The target is acylphosphatase from Endopterygota.

Target sequence: MSTKQIFSLDFEVFGKVQGVFFRKHTEKQAKLLGLRGWCMNTSQGTVRGQMEGALDKVNEMKFWLQSKGSPKSRIDKAVFSEMKEIPDYSFNAFTIKH

Starting minibinder sequence: QPILSLKEAERVSNTYVNAAEDGLATEAVFNRYKSTVKNRFTFKAAKKILKDWEEMGEPELKDAVKFLRKEVARLEAAQ

Predicted structure:
């Protein structure tokens, strides 16, 4: 069996993404996809964070962050860092930072 | 205290939602929000916020939605 590769990237989501449970739904979706990392609200009205996981699951989460979000959110754009391969997970779970 | 525009009422309401999402909607935070709604929301704003929060369906907002339903009914009767 081949060794599974782990990919990491940072994200920031712009739009109506605070006051709409965006972080709760981000955490839920990330956990469903088996991703680890974190997200938080910023003082600029965005949600930012970091995710780690399998390439296909990271790509699914990127699509969700760009196009889906929480029920009453409006996503104007999502910005991502370059994806990088990492040797081991940096996080034990996906959490909301306060 | 001046009456809030719809946009201002949405901003105040978003602040409460952020607190609720963080598990920080203490009784004091909730009481302050209720007071702001009672004293500063128009009927139109209260109705819109209630509709939005009912559509979200989040359990963290259950007590606030119950409060808003009562407040919308009160404001409607006062029209």
């Amino acid at each position: 069996m081949s060794t599974k590769q782990i990919f990491s990237l940072d994200f920031e989501v712009f739009g109506k993404v605070q006051g709409v449970f965006f972080r709760k739904h981000t955490e839920k979706q990330a956990k469903l996809l088996g991703l680890r990392g974190w997200c938080m609200n910023t003082s600029q009205g965005t949600v930012r964070g970091q995710m780690e996981g399998a390439l296909d699951k990271v790509n699914e989460m990127k699509f969700w962050l760009q196009s889906k979000g929480s029920p009453k959110s409006r996503i104007d754009k999502a910005v991502f860092s370059e994806m990088k391969e990492i040797p081991d997970y940096s996080f034990n779970a996906f959490t909301i930072k306060h | 205290q001046p009456i809030l525009s719809l946009k201002e009422a949405e901003r105040v309401s978003n602040t409460y939602v952020n607190a609720a999402e963080d598990g920080l909607a203490t009784e004091a935070v909730f009481n302050r929000y209720k007071s702001t709604v009672k004293n500063r929301f128009t009927f139109k704003a209260a109705k819109k916020i209630l509709k939005d929060w009912e559509e979200m369906g989040e359990p963290e907002l259950k007590d606030a939605v119950k409060f808003l339903r009562k407040e919308v009914a009160r404001l409607e009767a006062a029209q």

All structures here are computed rather than measured, as is every verdict on whether a mutation strengthens, weakens or maintains binding.

The first design changes the binder's D to L at position 22, E to D at 55 and E to D at 60, and is predicted to bind worse. L22, in helix 1, lies against target R23, I96 and H98 but gives up the aspartate's salt bridge to R23 and hydrogen bond to H98. The shorter D55 loses its bridge to target K72, while D60 keeps one to target K24. Weaker charge pairing is a plausible cause, though no single mutation can be blamed.

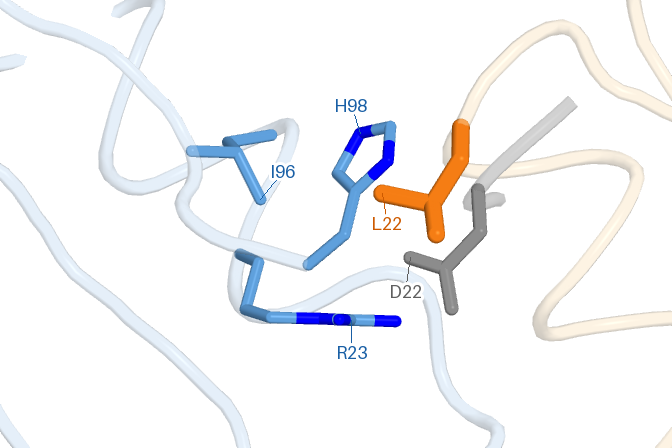
D to L at position 22 near target R23, I96 and H98, with the old side chain gray, the new orange and target residues blue. Dashes in these pictures mark polar contacts in a single prediction; the text counts only contacts that most of the models share.

With E to R at position 58, computed binding drops sharply. In the current lead, still the starting sequence, this loop glutamate rests on target F21, pairs with K24 and hydrogen-bonds to H25. The mutant cannot be placed reliably, perhaps because arginine repels the lysine that glutamate attracts.

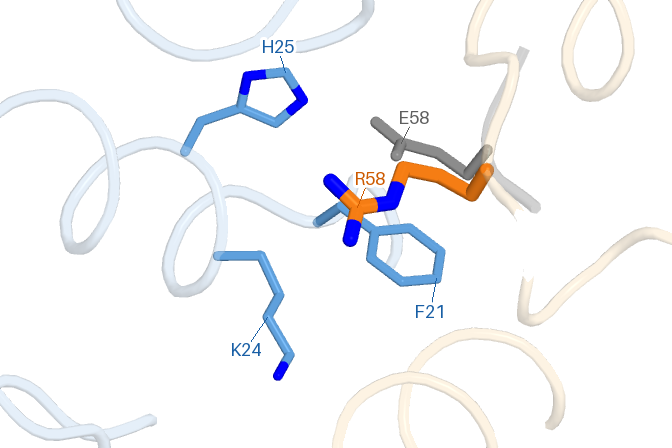
E to R at position 58, with target F21, K24 and H25.

Changing A to L at position 19 leaves predicted binding about the same. Although it belongs to helix 1, this position makes no lasting contact with the target with either side chain.

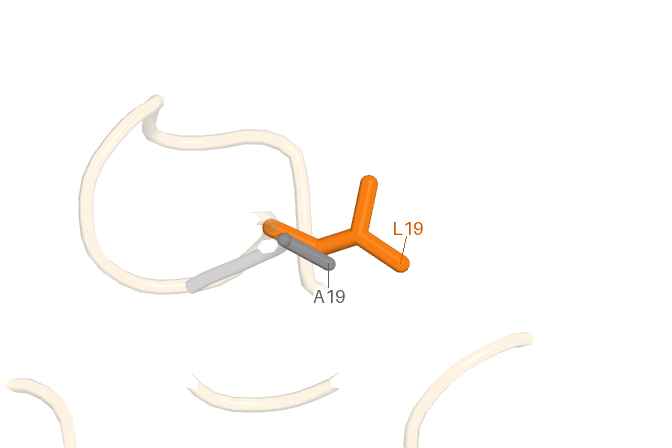
A to L at position 19, with no target residue close enough to draw.

V to T at position 29 is likewise expected to preserve affinity. Neither residue engages the target from this site in helix 2, so the added hydroxyl finds no partner there.

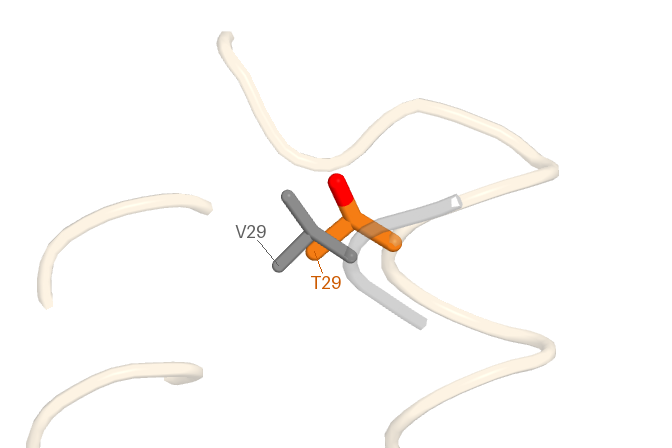
V to T at position 29, with no target residue nearby.

A design combining K to E at position 7, N to D at 18 and W to Y at 53 is predicted to bind better and becomes the current lead. In helix 1, D18 keeps the asparagine's hydrogen bonds to target N41 and the G19 backbone, and its charge adds a salt bridge to target R23. Positions 7 and 53 stay clear of the target, making D18 the likeliest contributor, although its effect is not isolated.

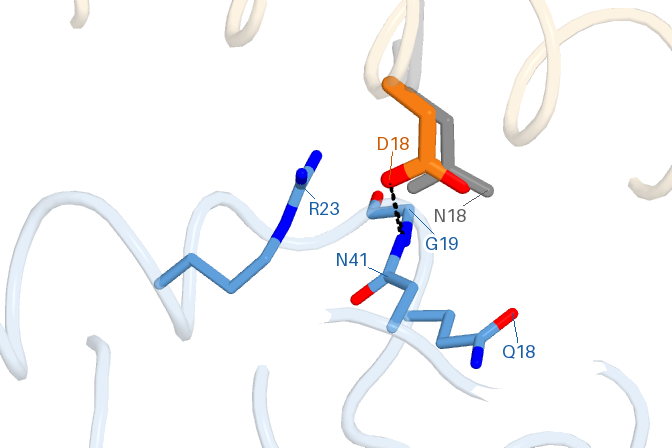
N to D at position 18, with target Q18, G19, R23 and N41.

Computed binding goes up with N to D at position 14, which is also carried forward. The asparagine in helix 1 simply lies against target G19. Aspartate retains that contact and forms a salt bridge with target K16, suggesting that the gain comes from adding charge with little change of shape.

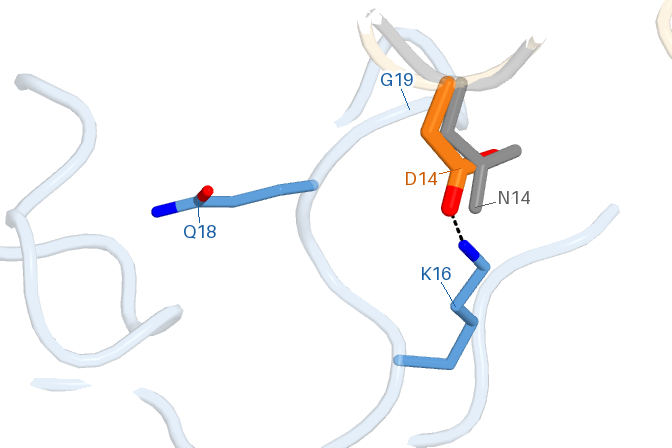
N to D at position 14, with target K16, Q18 and G19.

Together, M to W at position 56, E to Q at 58 and E to Y at 60 are expected to reduce affinity greatly. In the current lead, M56 of helix 3 fits against target V20, F21 and K72, while E58 and E60 both pair with target K24. No dependable complex emerges for the mutant. Tryptophan's bulk, the removal of both charges, or their combination could be responsible.

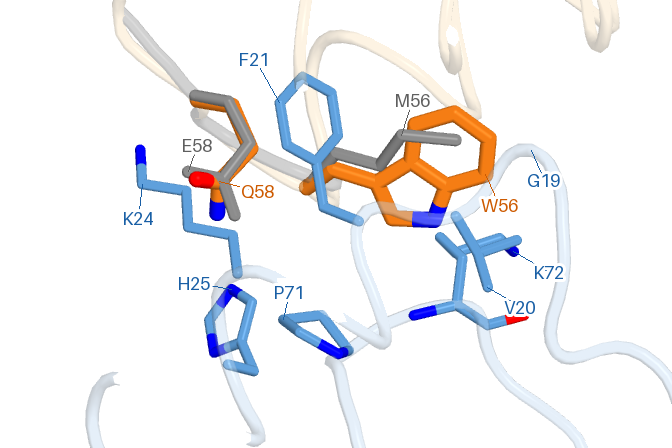
M to W at position 56 and E to Q at 58, laid onto the earlier pose, with target G19, V20, F21, K24, H25, P71 and K72.

Computed binding holds steady after K to E at position 44. This helix 3 site has no stable target contact before or after, which may explain why even a charge reversal is tolerated.

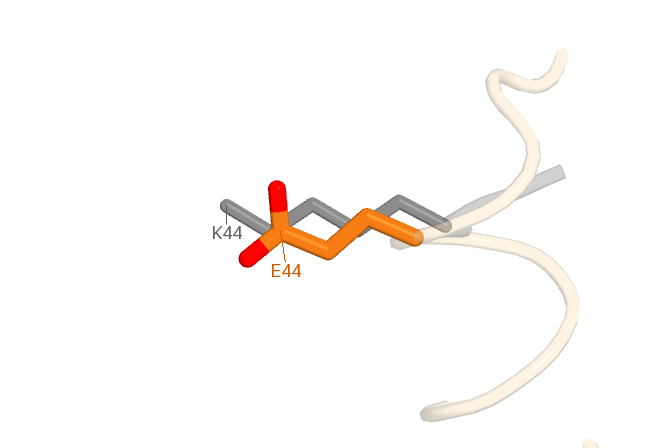
K to E at position 44, with no target residue in range.

T to D at position 26 also makes little difference to predicted affinity. Both residues sit in a loop without engaging the target, so extra negative charge alone seems insufficient.

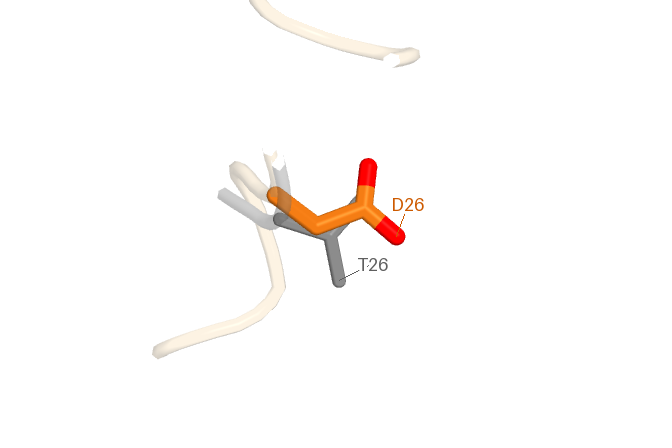
T to D at position 26, with no target residue close by.

The design with D to L at position 14, M to L at 56 and E to Y at 60 is predicted to bind far worse. It removes acids that pair with target K16 and K24, and puts a branched side chain where flexible methionine meets target V20, F21 and K72. Its placement is too uncertain to show new contacts, and the three effects cannot be separated.

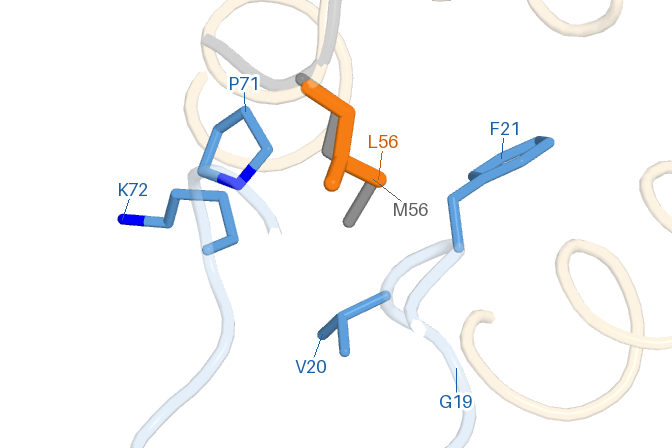
M to L at position 56, laid onto the earlier pose, with target G19, V20, F21, P71 and K72.

On its own, M to D at position 56 sends computed binding steeply down. Aspartate only grazes target F21 and K72 and no longer reaches V20, and binder D52 loses its salt bridge to K72 as well. Despite the nearby lysine, this site appears to need a long nonpolar side chain more than another acid.

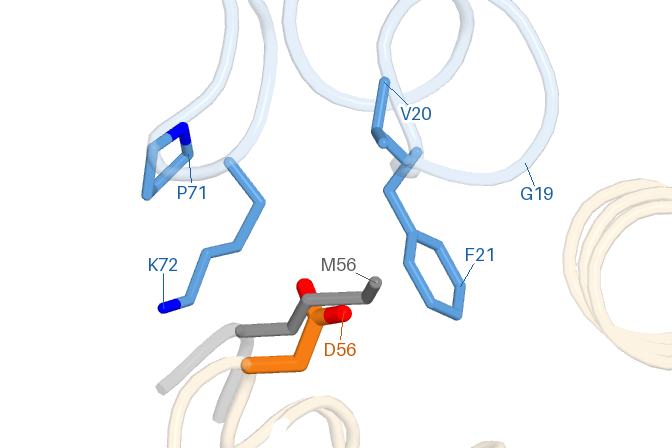
M to D at position 56, with target G19, V20, F21, P71 and K72.

Replacing D with G at position 18 is expected to reduce affinity severely. The links to target G19, R23 and N41 give way to a faint touch on R23, and binder E21 no longer rests against target K24. Losing this polar network probably explains the result, and glycine may also loosen the helix.

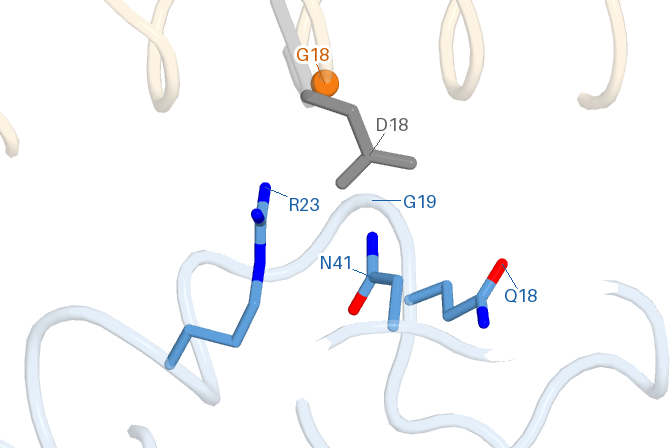
D to G at position 18, with target Q18, G19, R23 and N41.

With V to L at position 17, E to R at 21 and D to P at 22, the binder is predicted to bind much worse. In the current lead, E21 hydrogen-bonds to the backbone of target R23 and K24, and both E21 and D22 pair with R23. The mutant shifts on the target: R21 pairs with target E27 but approaches the like-charged K31, L17 trades target G19 for K24, and P22 makes no lasting contact. Binder D14 and D18 lose their links to target K16 and G19, respectively. Removing two acids and putting proline in a helix could each contribute.

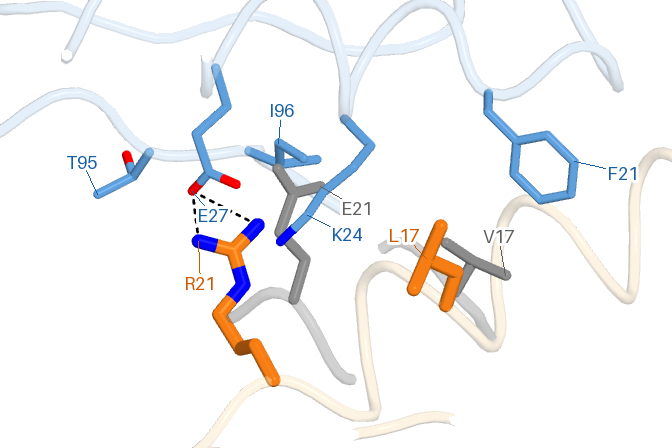
E to R at position 21 and V to L at 17, with the old binder laid onto the new pose, and target F21, K24, E27, T95 and I96.

Computed binding also falls a long way with V to I at position 17, P to L at 59 and E to R at 60. I17 keeps valine's contacts with target G19 and F21. In helix 4, L59 loses proline's marginal contact with target K24, and R60 lies against that lysine without glutamate's salt bridge. Charge repulsion or the loss of proline's rigidity may matter, but neither is tested alone.

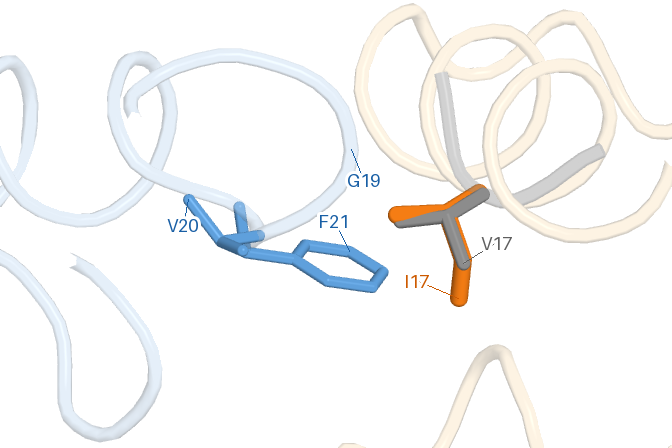
V to I at position 17, with target G19, V20 and F21.

A to F at position 20 is expected to enhance affinity, and this design becomes the current lead. Alanine in helix 1 scarcely reaches target F21, whereas phenylalanine settles against it, and the backbone of binder D18 gains a hydrogen bond to target R23. Fuller burial of the target's aromatic ring is a likely source of the gain.

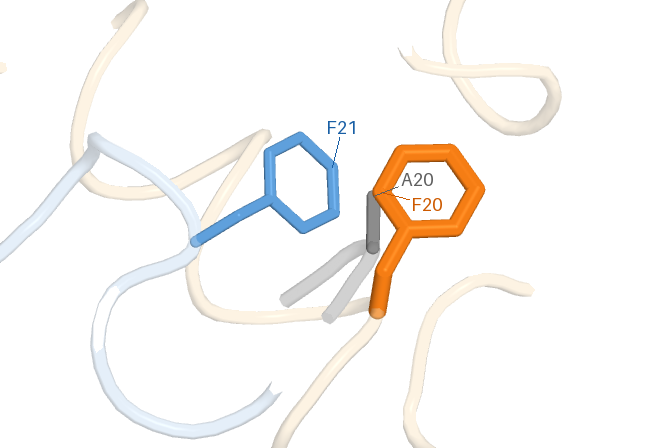
A to F at position 20, with target F21.

Predicted binding is essentially unchanged by E to D at position 58, so the current lead keeps glutamate. Aspartate still contacts target F21 and pairs with K24, although the hydrogen bond to H25 disappears and binder E60 loses its contacts with F21 and K24. Given the result with arginine, charge seems to matter more than length here.

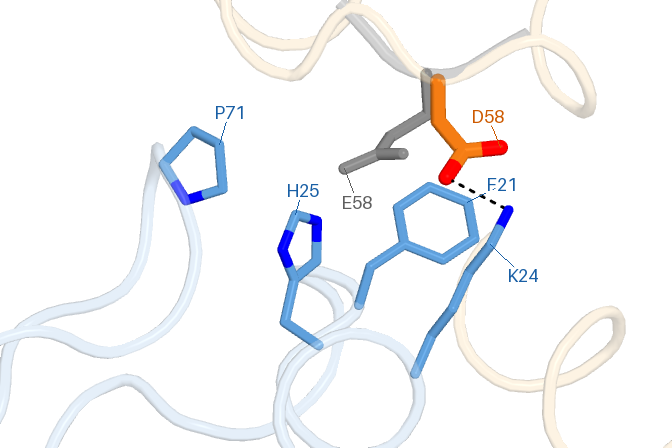
E to D at position 58, with target F21, K24, H25 and P71.

Changing D to E at position 18 makes computed binding go down. Glutamate keeps the hydrogen bond to target N41 and still touches G19, but loses the hydrogen bond to G19 and both polar links to R23. The charge is the same, so the extra length probably spoils the geometry.

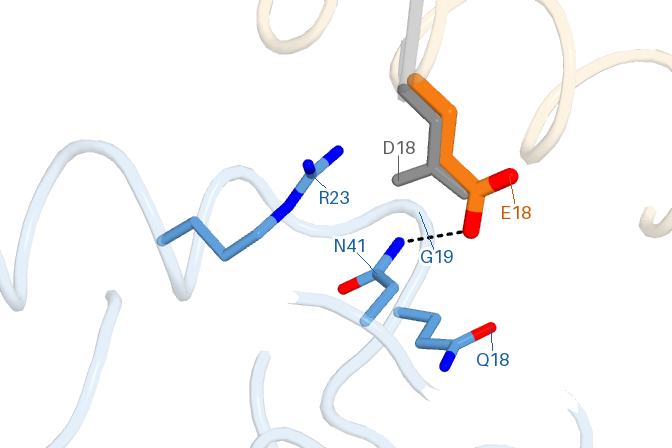
D to E at position 18, with target Q18, G19, R23 and N41.

The best design overall carries K to E at position 7, N to D at 14, N to D at 18, A to F at 20 and W to Y at 53. It has a confidently modelled interface and is predicted to bind far better than the starting design.

Final sequence: QPILSLEEAERVSDTYVDAFEDGLATEAVFNRYKSTVKNRFTFKAAKKILKDYEEMGEPELKDAVKFLRKEVARLEAAQ

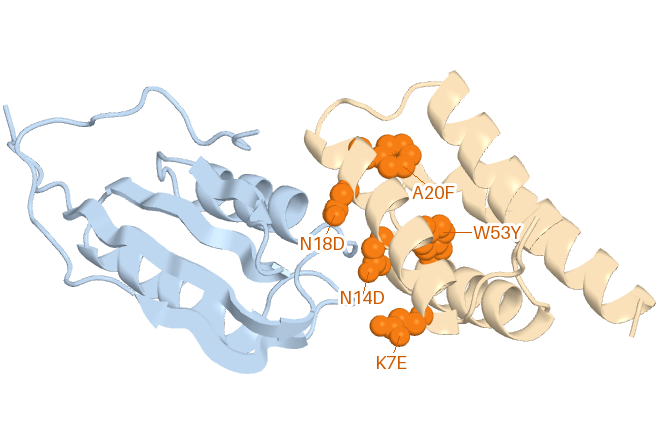
The whole final complex, with the target pale blue, the binder pale orange and side chains that differ from the start as orange spheres.

The predictions favor a binder that covers target V20 and F21 with nonpolar side chains and meets the surrounding positive charges with acids. Binder V17, F20, M56 and L61 supply the nonpolar contact, with an aromatic ring preferred to alanine at 20 and methionine to aspartate at 56. Among the acids, binder D14 pairs with target K16; D18, E21 and D22 with R23; E58 and E60 with K24; and D52 and E55 with K72. Position 18 favors aspartate specifically, whereas 58 accepts either acid. Support for the acids at 21, 22, 52, 55 and 60 is less direct, resting on modelled contacts or combined mutations.

The changes to avoid are a positive charge facing target K24, an acid at binder position 56, and glycine or glutamate at 18. Removing several interface acids together is also disfavored, while the single mutations tried away from the interface offer no predicted gain.